# Fitting a minibinder to an anti-sigma factor antagonist

The surface this binder covers is mostly helical, a patch of leucines, isoleucines and valines interspersed with serines and charged side chains. It belongs to an anti-sigma factor antagonist from Bacteroidota, and the 68-residue minibinder meets it with two helices and the loop between them.

Target sequence: MEELCYFCLKQLFLEFKVENNSNHIIIRCTSDKLDALVAPELKSLFLHHSNNGANAFVVDLENVKYCDSSGLSALLVGNRILKEKEGKLVIFGINPMVQKIIAISQLDTVFNIFENEQIALNNIK

Starting binder: DKEEIYKEAKEAIREMIEVFEEKDLDDEAIDTLISYIMALAEAILKGGSAEEIRRIIRKVRRFIRRFQ

Backbone model:
Amino acid sequence: MEELCYFCLKQLFLEFKVENNSNHIIIRCTSDKLDALVAPELKSLFLHHSNNGANAFVVDLENVKYCDSSGLSALLVGNRILKEKEGKLVIFGINPMVQKIIAISQLDTVFNIFENEQIALNNIK
Amino acid sequence: DKEEIYKEAKEAIREMIEVFEEKDLDDEAIDTLISYIMALAEAILKGGSAEEIRRIIRKVRRFIRRFQ
Repeated sequence: MEELCYFCLKQLFLEFKVENNSNHIIIRCTSDKLDALVAPELKSLFLHHSNNGANAFVVDLENVKYCDSSGLSALLVGNRILKEKEGKLVIFGINPMVQKIIAISQLDTVFNIFENEQIALNNIK
Repeated sequence: DKEEIYKEAKEAIREMIEVFEEKDLDDEAIDTLISYIMALAEAILKGGSAEEIRRIIRKVRRFIRRFQ
């Protein structure tokens, strides 16, 4: 019974890979969609790691081809959590169509978006 | 016409971002706010009709009034 619960819990995090580093956390989306199916998991990761003292997050969206309002809402929630703690959230790997939507929606004034991982890491501090 | 309605849509988006940045919104309010922003942005991107965009702007203005 405990083994089944443990197995089920492990499956809940199949859409994100989390890398704990000494001064930041990298959250890598392995799904090609950041939508209502995965957005709750992303919100939980922001809250969980922030409650455990993390204050710098790097979100890897390079695999993401589609992002809807649920996905963007999760990123906004993460941005607010970290702003309240004077931490930072940076994003990289947004594809051209998603970037166009972000620009028209003016969410580029809210998010810290960078072209690639190295640039995002240079701006986490 | 379309040029004027697109200008109003961009203004409505800007006002919603100001609400997000200045007011303490719960998760449900954030979800509603982003859904309206996305609806306007997608309509602008696809060249949506003035009637469609005007309808969304009316909903946005009602939403924003809750925080004024």

Every structure here is predicted, and every verdict on binding is computed from those structures rather than measured. Each step mutates the baseline, meaning the best binder so far, and is compared with it.

## The first helix and its surroundings

Step 1. How would binding shift if the binder took on F20P and E21Q?

Result: It would likely weaken. Binder F20 rests against target L76, whereas proline offers only a backbone hydrogen bond to target R80 and may strain the helix. Position 21 stays marginal, and binder D27 loses its salt bridge to target R80. Proline is the natural suspect, though it is not tested alone.

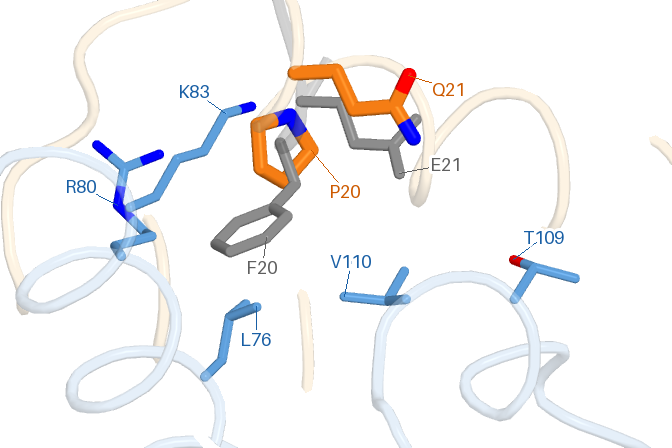
F20P and E21Q beside target L76, R80 and K83, with old side chains gray, new ones orange and target residues blue. These views use one predicted model apiece and draw its polar contacts as dashes; the text goes by what most predictions agree on, which may be fewer bonds.

Step 2. How is binding affected by K10L, F20Y and M38N?

Result: Positively, the prediction says, and all three mutations enter the baseline. Binder Y20 keeps the contact with target L76, reaches V110, and hydrogen-bonds to the target's N79 and L76 backbone. Binder I17 also gains target L107 and V110.

Position 10 keeps its backbone bond to target Q106, while N38 holds target S69 but gives up L72 and I101. Tyrosine plausibly drives the gain, since its ring and hydroxyl suit a partly oily, partly polar site, but its effect is not isolated.

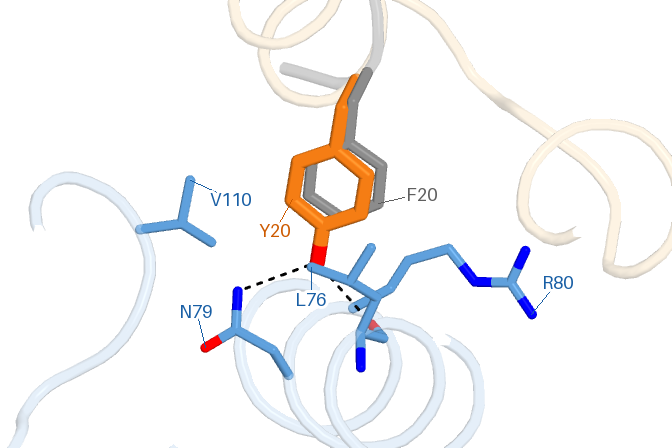
F20Y among target L76, N79, R80 and V110.

Step 3. Is binding lost with L10F, E21R and D26E?

Result: Yes, predicted binding declines. Binder F10 keeps the backbone bond to target Q106, R21 adds hydrogen bonds to target T109, and position 26 loses only a glancing contact with target R80. These contacts do not explain the decline.

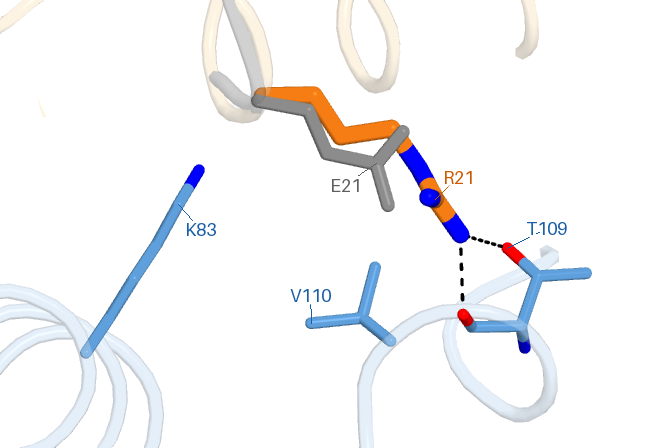
E21R beside target K83, T109 and V110.

Step 4. Is the interaction likely to be reinforced by R14K, I17T and D31A?

Result: No, it is likely undermined severely. In the baseline, binder I17 lies against target Q106, L107 and V110, D31 bonds to target K43 and S73, and R14 merely grazes target Q106. The variant cannot be placed reliably, so its contacts are unknown. Losing hydrophobic bulk at 17, the charge at 31, or both could be responsible.

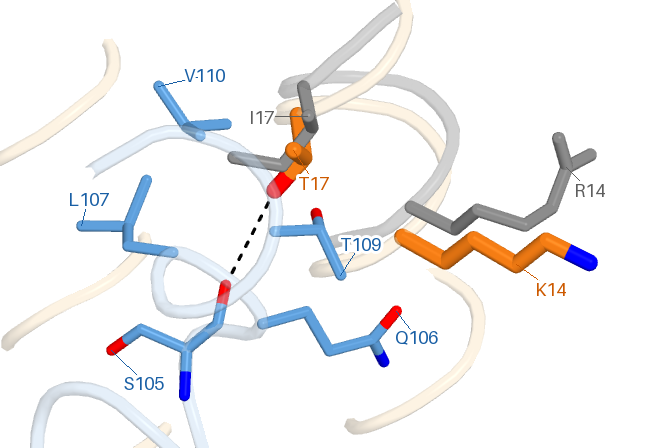
I17T and R14K with target Q106, L107 and V110.

Step 5. With I17V, E21I and S35V, is binding tightened or loosened?

Result: Seemingly neither in the model, so the baseline stands. The shorter V17 keeps target Q106 but no longer reaches L107 or V110. Binder I21 picks up target V110, perhaps compensating, and position 35 still only brushes target S69.

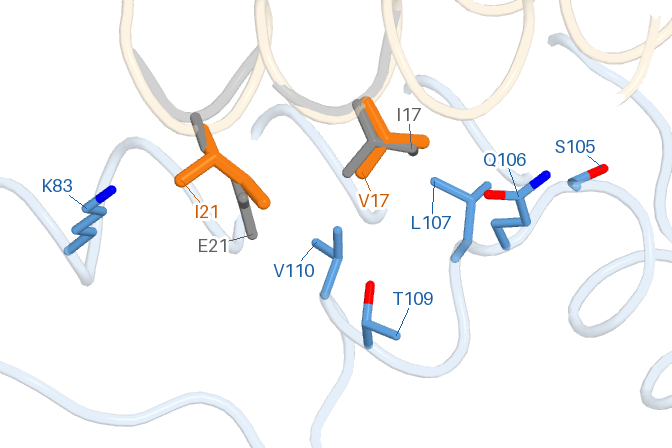
I17V and E21I near target K83, Q106, L107 and V110.

## The loop and its flanking helices

Step 6. Is binding preserved in the variant with D27L, I30V and D31S?

Result: No, it is predicted to fall sharply. Binder D27 and D31 form salt bridges with target R80 and K43 respectively, and both bridges vanish, although S31 still hydrogen-bonds to target S73. Binder I30 spans target S73, L76, V77 and R80, while valine retains only L76. Lost charge pairing and thinner packing may both contribute.

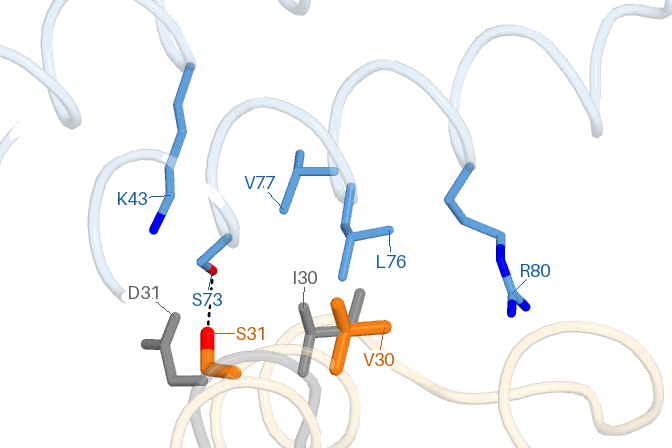
I30V and D31S with target K43, S73, L76, V77 and R80.

Step 7. How would binding shift with I30S alone?

Result: It would likely weaken. Small, polar serine gives up isoleucine's packing and just skims target R80. Binder Y20 also loses its bond to target N79, and both I17 and Y20 lose target V110. Hydrophobic bulk at 30 therefore seems to help seat the neighboring helix too.

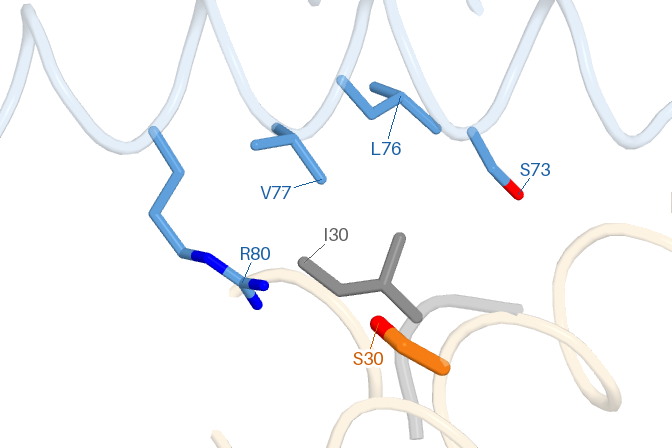
I30S facing target S73, L76, V77 and R80.

Step 8. How is binding affected by I17S and S35H?

Result: Very negatively, according to the prediction. No trustworthy arrangement of the complex emerges. As in step 4, a polar residue replaces binder I17 beside the target's oily L107 and V110, suggesting that this spot needs a hydrophobic partner. A bulky histidine near target S69 could also be at fault.

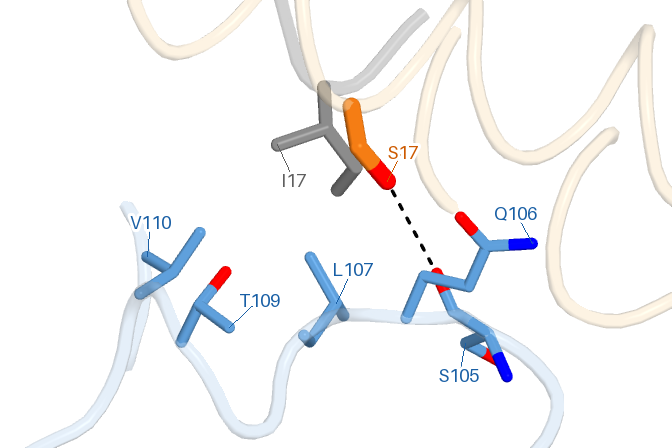
I17S with target Q106, L107 and V110.

Step 9. Is binding lost with L25F and E42Q?

Result: Yes, it is expected to decline. Binder position 25 keeps its backbone hydrogen bond to target R80, and position 42 stays at the fringe of target I101. The contacts leave the cause open.

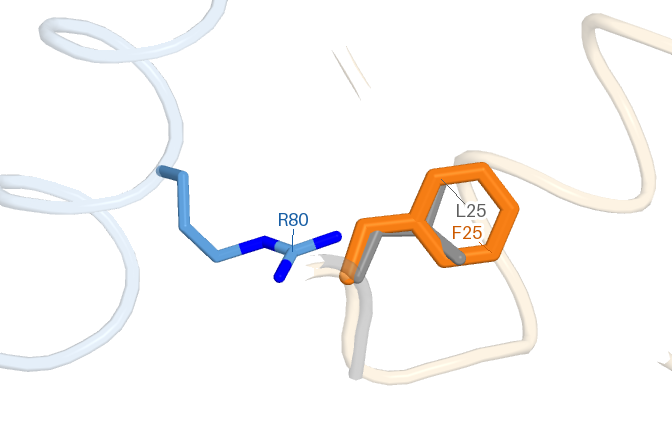
L25F beside target R80.

Step 10. Is the interaction likely to be reinforced by E21Q and D24N?

Result: Yes, likely reinforced, and both mutations join the baseline. Binder Q21 keeps its backbone bond to target K83, adds a hydrogen bond to the target's T109 backbone and settles against V110. Neutral N24 replaces a negative charge close to target E84, plausibly easing repulsion. E21Q also appears in the unsuccessful step 1, and neither step separates its effect from its partner's.

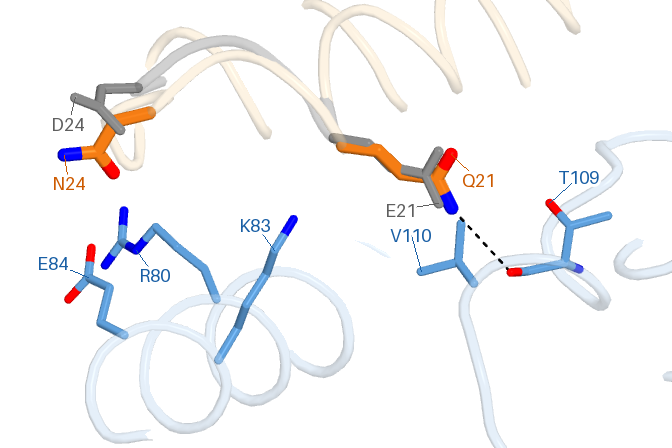
E21Q and D24N near target K83, E84, T109 and V110.

## Along the two-helix face

Step 11. With L10F, L33M and A41L, is binding tightened or loosened?

Result: Loosened, by the look of the model. The mutated positions keep their contacts: 10 with target Q106, 33 faintly with L76, and 41 with I104. Elsewhere, binder I13, I17 and I34 lose target S105, V110 and L72 respectively. A larger side chain may be nudging the helices out of place.

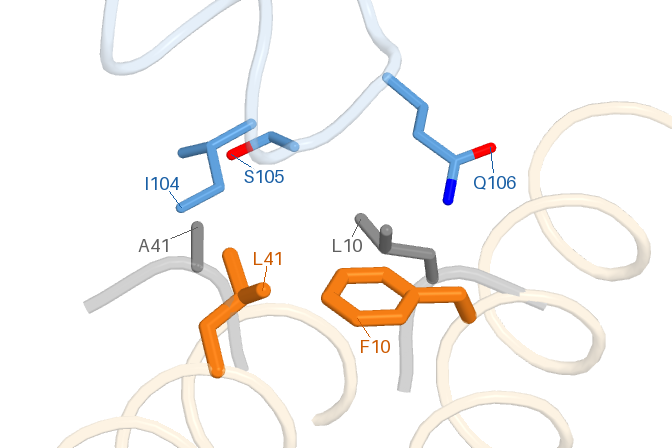
A41L and L10F with target I104, S105 and Q106.

Step 12. Is binding preserved in the I34A variant?

Result: Preserved and improved, as modelled, so A34 is carried forward. Alanine retains target L72 and S73 while releasing S69 and L76. Further along the helix, binder N38, A41 and I44 gain target L72, S105 and I104 respectively.

There are costs, as binder Q21 loses its hold on target T109 and V110, and binder D27 leaves target V77. Still, this mutation alone produces the gain, perhaps because a small side chain lets the second helix settle closer.

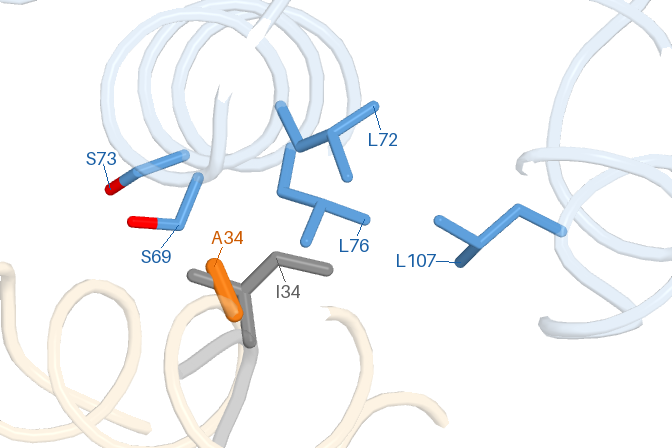
I34A among target S69, L72, S73 and L76.

Step 13. How would binding shift if the binder took on R14M?

Result: It would probably not shift, and the baseline keeps R14. Arginine and methionine both only graze target Q106, so the charge here appears to matter little.

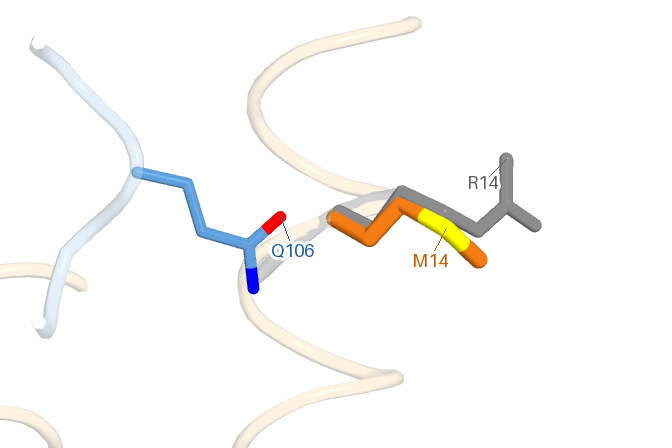
R14M beside target Q106.

Step 14. How is binding affected by Y20H, Q21R and A41P?

Result: Negatively, and by a large predicted margin. Binder H20 still touches target L76 and bonds to N79, but lacks tyrosine's contact with V110 and its hydrogen bonds to the target backbone at L76 and R80. Binder R21 gains a backbone bond to target K83.

P41 retains target I104 and S105, yet binder N38 and I44 lose target L72 and I104. A shorter ring and a proline-distorted helix are both plausible causes.

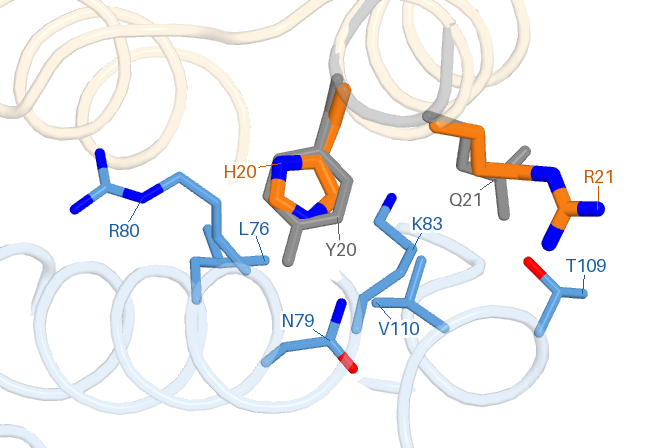
Y20H and Q21R with target L76, N79, R80, K83 and V110.

Step 15. Is binding lost with I17V and A50E?

Result: No, it is predicted to be preserved, with no gain to carry forward. Valine touches target Q106 as isoleucine does, echoing the tolerance in step 5. Position 50, on the binder's third helix, makes no lasting target contact either way.

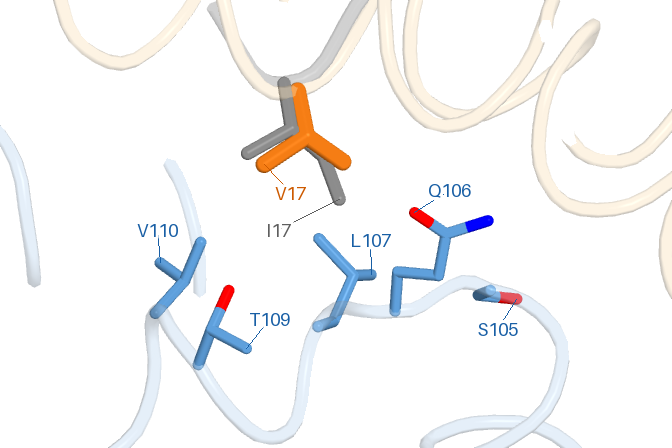
I17V near target Q106, L107 and V110.

Step 16. Is the interaction likely to be reinforced by I37V and A41K?

Result: No, likely undermined. Binder V37 still meets target S105, while K41 keeps target I104 and trades S105 for I101. Binder N38 and I44 again lose target L72 and I104. A long, charged lysine probably fits these isoleucines poorly, though valine may share the blame.

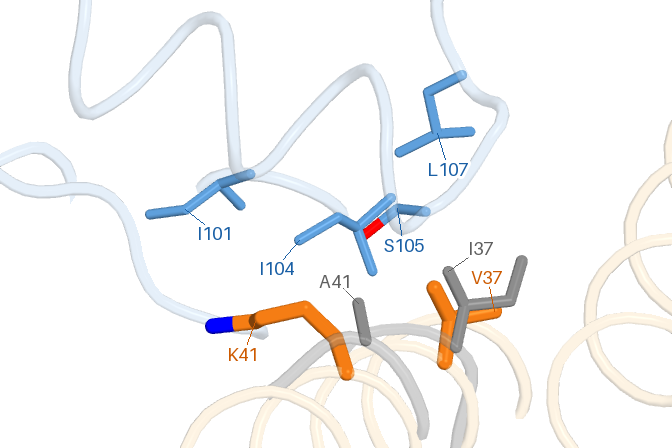
A41K and I37V with target I101, I104, S105 and L107.

## The whole interface

The best design is the one from step 12, carrying K10L, F20Y, E21Q, D24N, I34A and M38N. Its predicted binding is far better than the starting binder's, and its interface is modelled with confidence.

Final binder: DKEEIYKEALEAIREMIEVYQEKNLDDEAIDTLASYINALAEAILKGGSAEEIRRIIRKVRRFIRRFQ

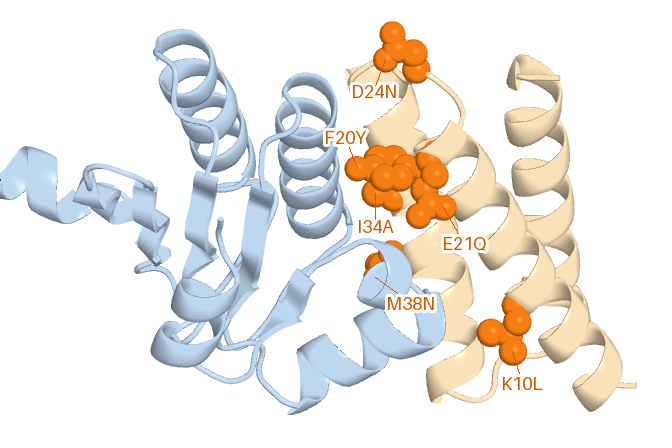
The final complex, with the target pale blue, the binder pale orange and side chains that differ from the start as orange spheres.

On the binder's first helix, the predictions favor tyrosine at 20, lying against target L76 and V110 while hydrogen-bonding to N79 and the nearby backbone. Around target Q106, they favor a hydrophobic residue at binder position 17, either isoleucine or valine, supported by binder I13 and the backbone at 10. Neutral amides at 21 and 24, taken together, do better than acids.

On the second helix, they favor isoleucine at 30 against target L76 and V77, and a small alanine at 34 against target L72 and S73. The best design also keeps D31 paired with target K43 and N38 beside target S69 and L72. Binder I37, A41, I44 and L45 cover the target's I101, I104 and S105.

The predictions argue directly against serine at 30. From combined mutations, and so less certainly, they also discourage proline in the contact helices, polar residues at 17, histidine at 20, phenylalanine at 10, bulk at 41, and removing the acids at 27 and 31.